Q: The target is the TetR/AcrR family transcriptional regulator C-terminal domain-containing protein from Burkholderia gladioli: MLRLGRAAREQLPFIRRQRRLDIARARGNRMLERIGQQVRALEVPERALWSTVQALLSYILGVSAQNAANARIAQELDVERASFLDEIAVAWSELDPETFPFTRSLANQIRTHDDREGFLAGIDLILAGIETKRAR
The starting minibinder is: MPSPGLSPASKREELRDLLARIHDRMSRPDVFDRARRAARGDDDDDDDEIVDFLAFLLSWFFPNF

Folding the sequences together gives this model.
């Protein structure tokens, strides 16, 4: 193994950081390309490709961040996700029906909410929208 | 590359499956902290494609991370 000169050893942490950033960027671009090619294969019009891909990526980022946080909180507090949701459902069912009729009406749905199924339901809405754009 | 010759319903299901796998891997408790470190160029984890993709998304949407 070649011995590094003094100037190269002093720059090694910076060189490693830049190489790490380049690797992550290249991997990110490959995943974007993969998703984009599958969106294009659904025959989204060329003019709508960016907005469609951006909507998917923004949704994935935001929901995955919330679901990762939910998992972290459940782990840190040693509380099951379903127990936390049941507490919210009880609170919603006790809201004043004249002030909060909508939120109160959702209490049973939040009680049975599954984070993964919620993610997929949102994906299904976006994909249904893609099919509508194909039809015009 | 998407699979050629598939029906529109099959192509949609293929994309849905990809996105589900991405979500399942991104939803773990420690993944966002790992992605923040990767976005700064820290060398603590060099083999996780999903952490790197999340770091890419974070730096794209939140450039001051």
């Amino acid at each position: 193994m070649l011995r590094l000169g003094r100037a190269a050893r002093e720059q090694l942490p910076f060189i490693r950081r830049q190489r790490r950033l380049d690797i992550a960027r290249a991997r990110g671009n490959r995943m974007l390309e993969r998703i984009g090619q599958q969106v294009r294969a659904l025959e989204v019009p060329e003019r709508a490709l960016w907005s469609t891909v951006q909507a998917l990526l923004s949704y994935i980022l935001g929901v995955s961040a919330q679901n990762a946080a939910n998992a972290r909180i459940a782990q840190e507090l040693d509380v099951e996700r379903a127990s936390f949701l049941d507490e919210i459902a009880v609170a919603w069912s006790e809201l004043d029906p004249e002030t909060f009729p909508f939120t109160r009406s959702l209490a049973n749905q939040i009680r049975t909410h599954d984070d993964r199924e919620g993610f997929l339901a949102g994906i299904d809405l976006i994909l249904a929208g893609i099919e509508t754009k194909r039809a015009r | 590359m998407p699979s050629p010759g598939l029906s529109p319903a099959s192509k949609r299901e293929e994309l849905r499956d990809l996105l589900a796998r991405i979500h399942d891997r991104m939803s773990r408790p420690d993944v966002f902290d790992r992605a923040r470190r990767a976005a700064r160029g820290d060398d603590d984890d060099d083999d996780d494609e999903i952490v790197d993709f999340l770091a890419f998304l974070l730096s794209w949407f939140f450039p001051n991370f």
Both the structures and the binding outcomes discussed here are computed from modelled complexes, not measured. The first variant carries E14→T, R40→Y and L57→V. What do those residues do, and what follows?

A: In the starting design, E14 on helix 1 grazes the target's Q38, and R40, at the end of helix 2, makes a backbone hydrogen bond to R17. The binder's L57, on helix 3, packs against the target's own L57 and L61. The variant is predicted to bind worse, so the start remains the best design so far. T14 still grazes Q38, Y40 only brushes R17, and V57 keeps just a light touch on L61. Valine's smaller side chain probably fills this greasy spot less well, though three replacements share the result.

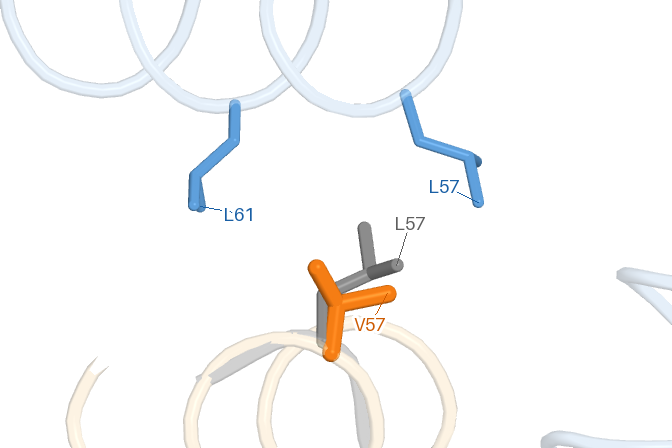
Close-up of L57→V, with the old side chain gray, the new one orange and the target's L57 and L61 blue. Here and below, any dashes link polar atoms that lie close in one sampled model; only those that persist from model to model count as bonds in the text.

Q: On the starting design again, what of L19→A, H23→F and D33→E?

A: L19 and H23 both sit on helix 1. L19 packs on I35, I60 and I123; H23 touches S64, R116 and F119 and hydrogen-bonds to N67. D33, on helix 2, forms a salt bridge with R72. Predicted binding is essentially unchanged, and the start is kept. A19 retains I123 and meets F119, but loses I35 and I60. F23 gives up the hydrogen bond and S64 while gaining V63 and D115. E33 has the same charge as D33 and keeps the salt bridge. Gains and losses may simply offset each other.

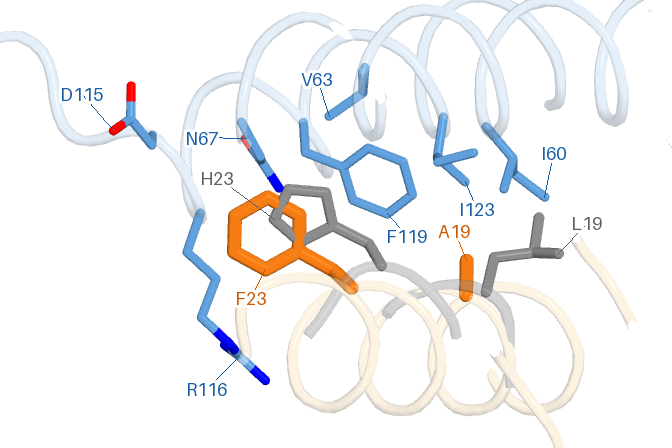
Close-up of H23→F and L19→A, with the target's I60, V63, N67, D115, R116, F119 and I123.

Q: Another variant of the start has L19→Q, S27→I and D52→T. What changes?

A: L19 packs on I35, I60 and I123, and S27, at the end of helix 1, touches N67. D52 on helix 3 forms salt bridges with R20 and R27 and also packs on A24. Predicted affinity stays about level, so nothing is carried forward. Q19 holds I123 and adds F119, I27 reaches A68 as well as N67, and uncharged T52 keeps only packing on R27. The contacts don't show why losing two salt bridges costs so little; the larger nonpolar I27 may compensate.

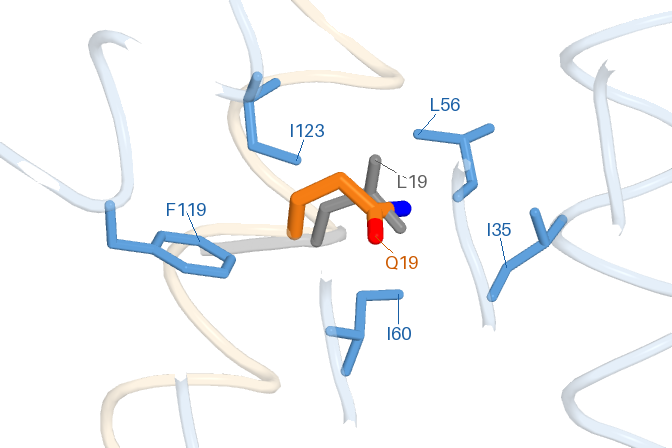
Close-up of L19→Q, with the target's I35, L56, I60, F119 and I123.

Q: And H23→F, S59→M and N64→H, also on the start?

A: H23 packs on S64, R116 and F119, with its hydrogen bond to N67. S59 on helix 3 and N64 in the tail have no steady contact with the target. This variant is predicted to bind better, and all three replacements are carried forward in the new best design so far. F23 now packs on V63, D115, R116 and F119. M59 grazes L21, A24 and R25, while H64 still touches nothing steadily. A nonpolar aromatic ring probably suits V63 and F119, but H23→F made no clear difference in its earlier company, so the credit stays shared.

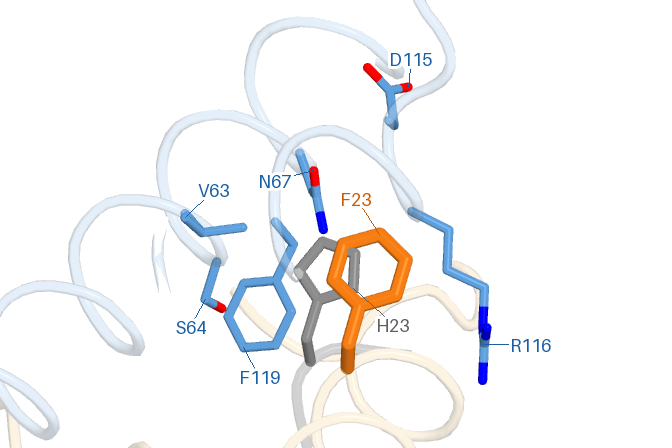
Close-up of H23→F, with the target's V63, S64, N67, D115, R116 and F119.

Q: From that design, what do F23→Y, D48→L and F53→Y do?

A: F23 packs on V63, D115, R116 and F119. D48, in the loop before helix 3, grazes R27, and F53 on helix 3 packs on M31 and the target's L57. The variant is predicted to destabilize the complex strongly, and the best design so far stands. The whole binder settles differently on the target. Y23 gains a hydrogen bond to N67 but loses D115, L48 still only grazes R27, and Y53 keeps M31 but not L57. The added polar hydroxyl at 53 may sit poorly beside nonpolar neighbors, though no single replacement can be blamed.

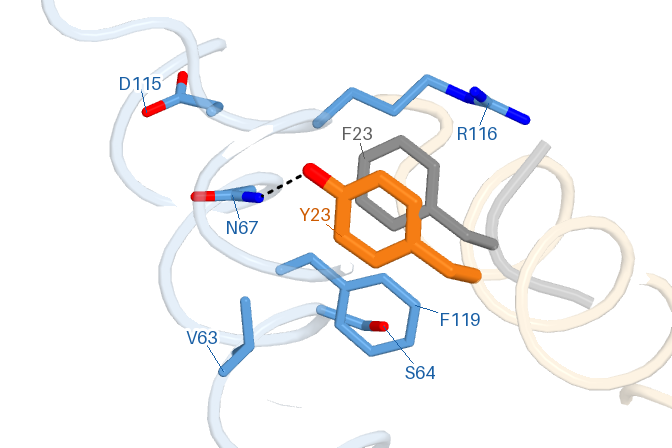
Close-up of F23→Y, with the target's V63, S64, N67, D115, R116 and F119.

Q: What about D43→E, W60→L and F65→L?

A: D43, in the acidic loop, and F65, at the tail, have no steady target contact. W60, near the end of helix 3, packs on W50 and the target's L57. Predicted binding is improved, and these three replacements join the best design so far. E43 now grazes R16 and R20, L60 only lightly touches W50 and L57, and L65 remains free. Elsewhere, the binder's P2 packs on Q37, Q38 and A41. An acid near two arginines is favorable in charge, but the contacts don't settle which replacement helps.

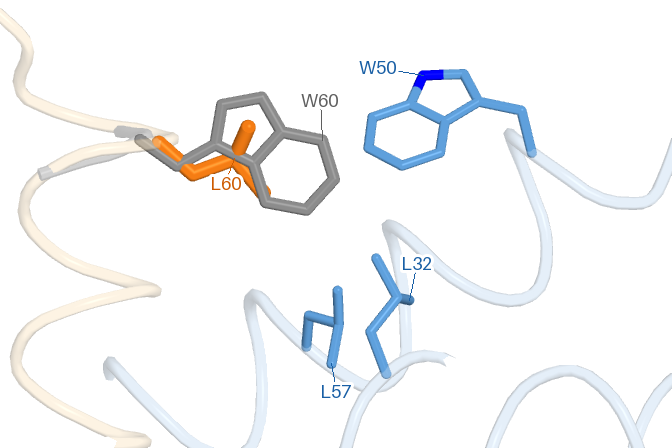
Close-up of W60→L, with the target's L32, W50 and L57.

Q: With those in place, how do S3→L, M26→L and D52→N fare?

A: S3 near the start of the chain has no steady contact. M26 on helix 1 packs on I60, V63 and S64, and D52 bridges R20 and R27 while packing on A24. This variant is expected to reduce affinity, so it is set aside. L3 gains nothing, L26 keeps only S64, and N52 packs on R27 without either salt bridge. Asparagine has no charge to offer those arginines, yet D52→T lost the same bridges without an overall penalty; the weaker packing at 26 may matter too.

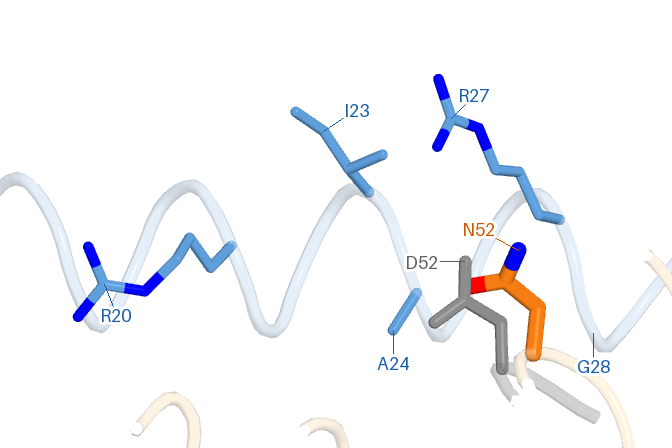
Close-up of D52→N, with the target's R20, I23, A24, R27 and G28.

Q: Consider I22→M, D24→R and E43→N on the best design so far.

A: On helix 1, I22 packs on M31 and D24 forms a salt bridge with R116. E43 in the loop grazes R16 and R20. Predicted affinity is lower, and the best design so far keeps its place. M22 reaches I60 as well as M31, R24 has no steady contact, and N43 touches only R20, lightly. Putting a positive charge where an acid had paired with R116 is a likely burden, although the loss of charge at 43 comes with it.

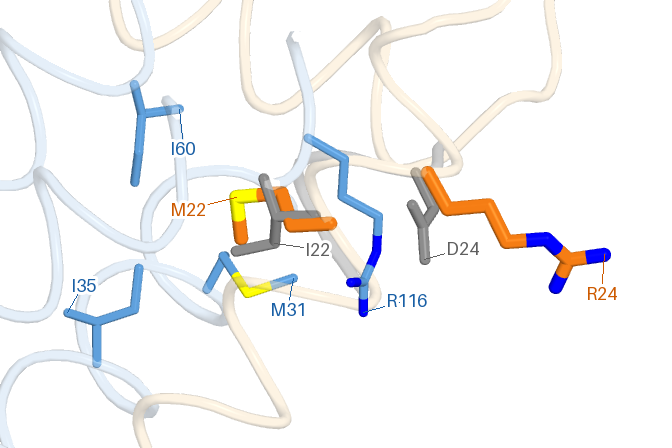
Close-up of I22→M and D24→R, with the target's M31, I35, I60 and R116.

Q: What happens with L19→V, A38→D and D42→Y?

A: L19 now packs on I35, F119 and I123. A38 on helix 2 grazes R20 and L21, and D42 in the loop makes a backbone hydrogen bond to R20. The variant is predicted to bind far worse and is not kept. V19 loses I35, D38 forms a salt bridge with R20, and Y42 merely grazes R17. The contacts don't explain so large a drop: A19 and Q19 also went without I35, in variants that held level, and D38 even gains a bridge.

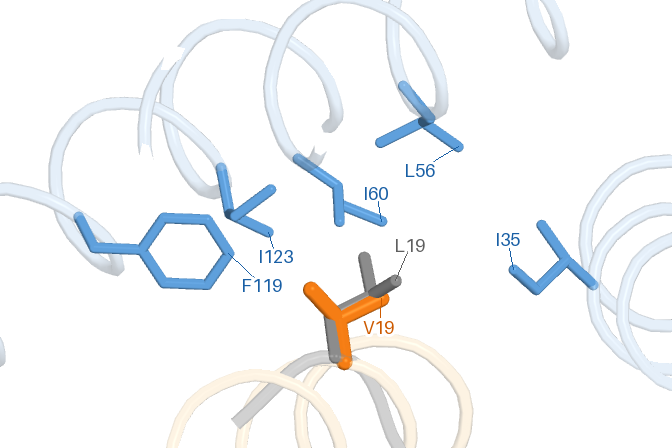
Close-up of L19→V, with the target's I35, L56, I60, F119 and I123.

Q: And F23→S, F56→Q and L57→M?

A: F23 packs on V63, D115, R116 and F119. On helix 3, F56 packs on G28, N29 and L32, and the binder's L57 on the target's L57 and L61. A large loss of affinity is predicted, leaving the best design so far as it was. S23 retains only F119. Q56 loses L32 but touches R25 and hydrogen-bonds to N29, while M57 keeps both leucines. Serine is probably too small and polar to replace the ring at 23, but the three changes can't be separated.

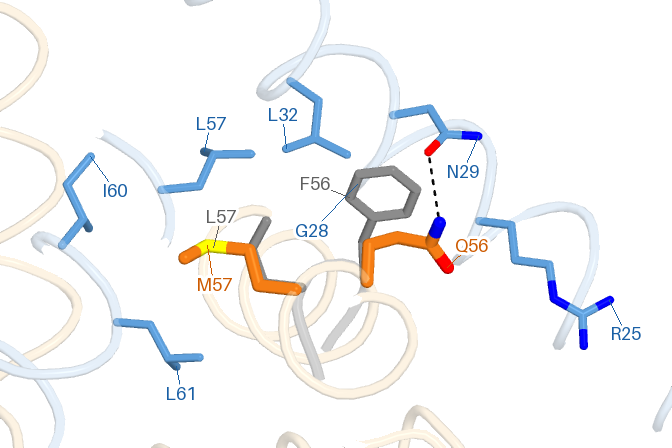
Close-up of F56→Q and L57→M, with the target's R25, G28, N29, L32, L57, I60 and L61.

Q: How about L18→V, D47→Q and L57→W?

A: L18 on helix 1 packs on R34, D47 in the loop forms a salt bridge with R27, and the binder's L57 packs on the target's L57 and L61. Together the replacements are predicted to destabilize the complex markedly, so none is retained. V18 stays on R34, Q47 has a backbone hydrogen bond to R27 in place of the salt bridge, and W57 adds W50 to its two leucines. More contact at 57 doesn't rescue the variant; the tryptophan's bulk may disturb its surroundings, as the binder's F61 trades the target's L57 for W50.

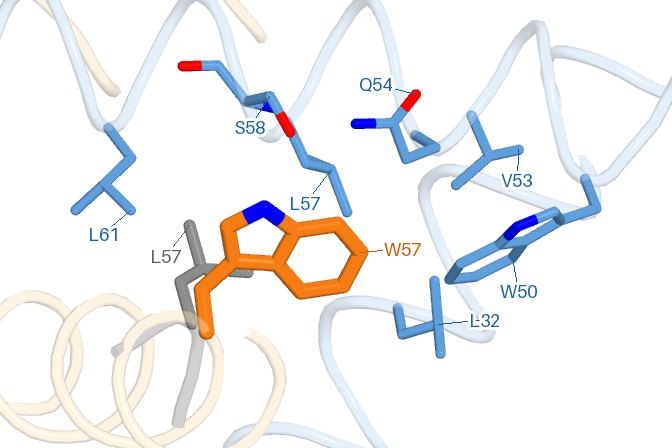
Close-up of L57→W, with the target's L32, W50, V53, Q54, L57, S58 and L61.

Q: What do G41→D, L54→H and M59→I do?

A: G41 in the loop grazes R17, R20 and L21. On helix 3, L54 packs on S64 and M59 grazes L21, A24 and R25. Predicted binding is sharply reduced, and the best design so far is unchanged. D41 grazes R20 alone, H54 drops S64 and only brushes L61, and I59 is left with a light touch on L21. A polar histidine is a likely poor substitute for leucine at 54, though the other two positions also lose contact.

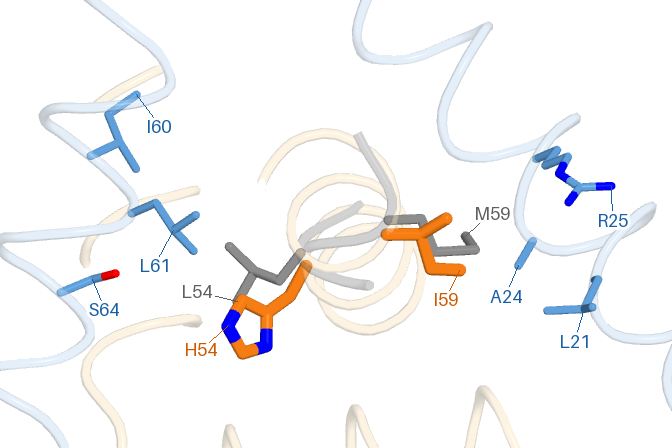
Close-up of L54→H and M59→I, with the target's L21, A24, R25, I60, L61 and S64.

Q: Now L18→F, L19→A and L58→E?

A: L18 packs on R34, L19 on I35, F119 and I123, and L58 of helix 3 on L61. The variant is predicted to bind worse and goes no further. F18 spreads onto M31 and I35 as well as R34, A19 loses I35, and E58 only grazes L61. A charged side chain beside nonpolar L61 is the likeliest problem, since L19→A was tolerated in other company, but that remains an inference.

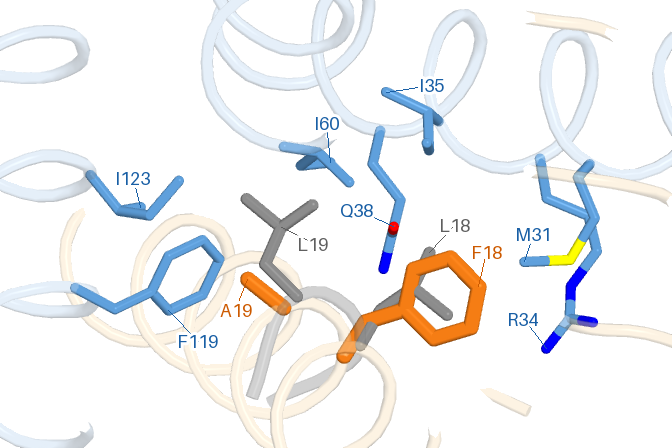
Close-up of L18→F and L19→A, with the target's M31, R34, I35, Q38, I60, F119 and I123.

Q: What about D44→N, L57→H and M59→H?

A: D44 in the loop grazes R20, the binder's L57 packs on the target's L57 and L61, and M59 grazes L21, A24 and R25. This variant is expected to bind far more weakly, so the best design so far holds. N44 loses its touch on R20. H57 keeps both leucines and its side chain hydrogen-bonds to the backbone of the target's L57; H59 hydrogen-bonds to R25. These new polar contacts don't make up the difference, perhaps because histidine is too polar for the leucine-lined site at 57.

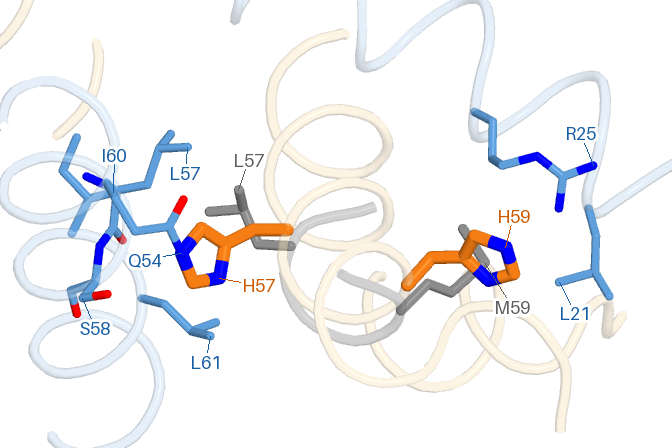
Close-up of L57→H and M59→H, with the target's L21, R25, Q54, L57, S58, I60 and L61.

Q: And A20→Q, D24→H and E49→H?

A: A20 on helix 1 packs on L120, D24 has its salt bridge with R116, and E49 at the start of helix 3 packs on R27. No real change in affinity is predicted, and the best design so far is retained. Q20 still packs on L120 and H49 on R27, but H24 has no steady contact. The R116 bridge therefore seems dispensable here, or its loss is offset by the other two replacements.

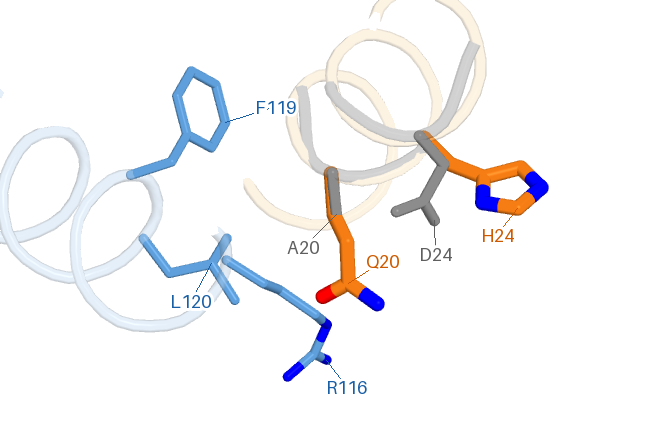
Close-up of A20→Q and D24→H, with the target's R116, F119 and L120.

Q: What follows from P2→A, R16→F and F32→W?

A: P2 packs on Q37, Q38 and A41. R16 on helix 1 packs on L120 and D124 and forms a salt bridge with D124, while F32 on helix 2 packs on S64, A65 and A68. Predicted binding is about the same, so these replacements are not carried forward. A2 loses its contacts, F16 packs on I123, D124 and L127, and W32 adds L61. R12 takes up a salt bridge with D124. The added nonpolar contact probably balances what is lost.

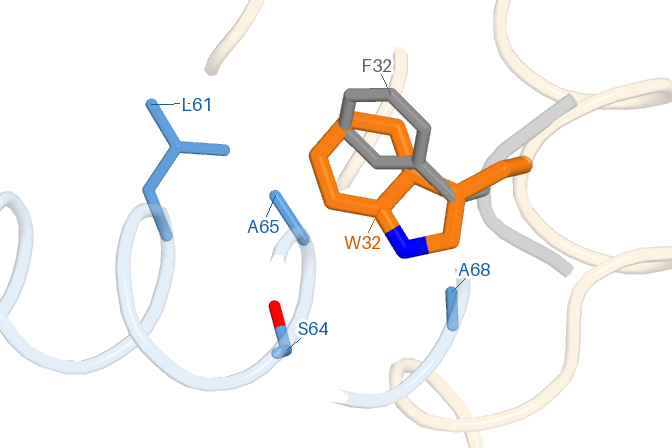
Close-up of F32→W, with the target's L61, S64, A65 and A68.

Q: Which design is best overall, and what does this target want from a binder?

A: The best is the start plus H23→F, S59→M, N64→H, D43→E, W60→L and F65→L, predicted to bind better than the start: MPSPGLSPASKREELRDLLARIFDRMSRPDVFDRARRAARGDEDDDDDEIVDFLAFLLMLFFPHL

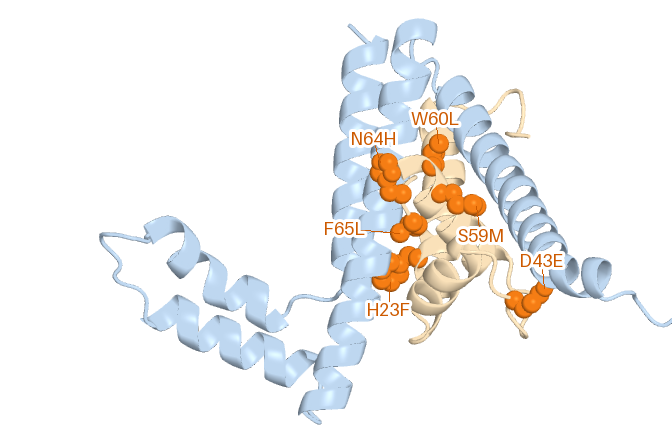
The whole final complex, target pale blue and binder pale orange, with the side chains that differ from the start as orange spheres.

The predictions favor a nonpolar face on helices 1 and 3. At 23, phenylalanine fits V63 and F119; tyrosine and serine there came only in much weaker variants. At 57, leucine looks best against the target's L57 and L61, since valine, methionine, tryptophan and histidine all came in variants predicted to be worse. Nonpolar side chains also look right at 53, 54, 56 and 58, where polar or charged replacements accompanied losses. Position 19 is more forgiving: alanine and glutamine held level in some company.

The arginines R20, R27 and R116 favor acids at 47, 52 and 24, but no single bridge is proven essential: threonine at 52 and histidine at 24 each appeared without an overall loss. Avoid a positive charge at 24, and keep an acid at 43, near R16 and R20. Positions 2, 16 and 32 allow some freedom, at least in combination. Since every variant combined three replacements, these are leanings, not isolated effects.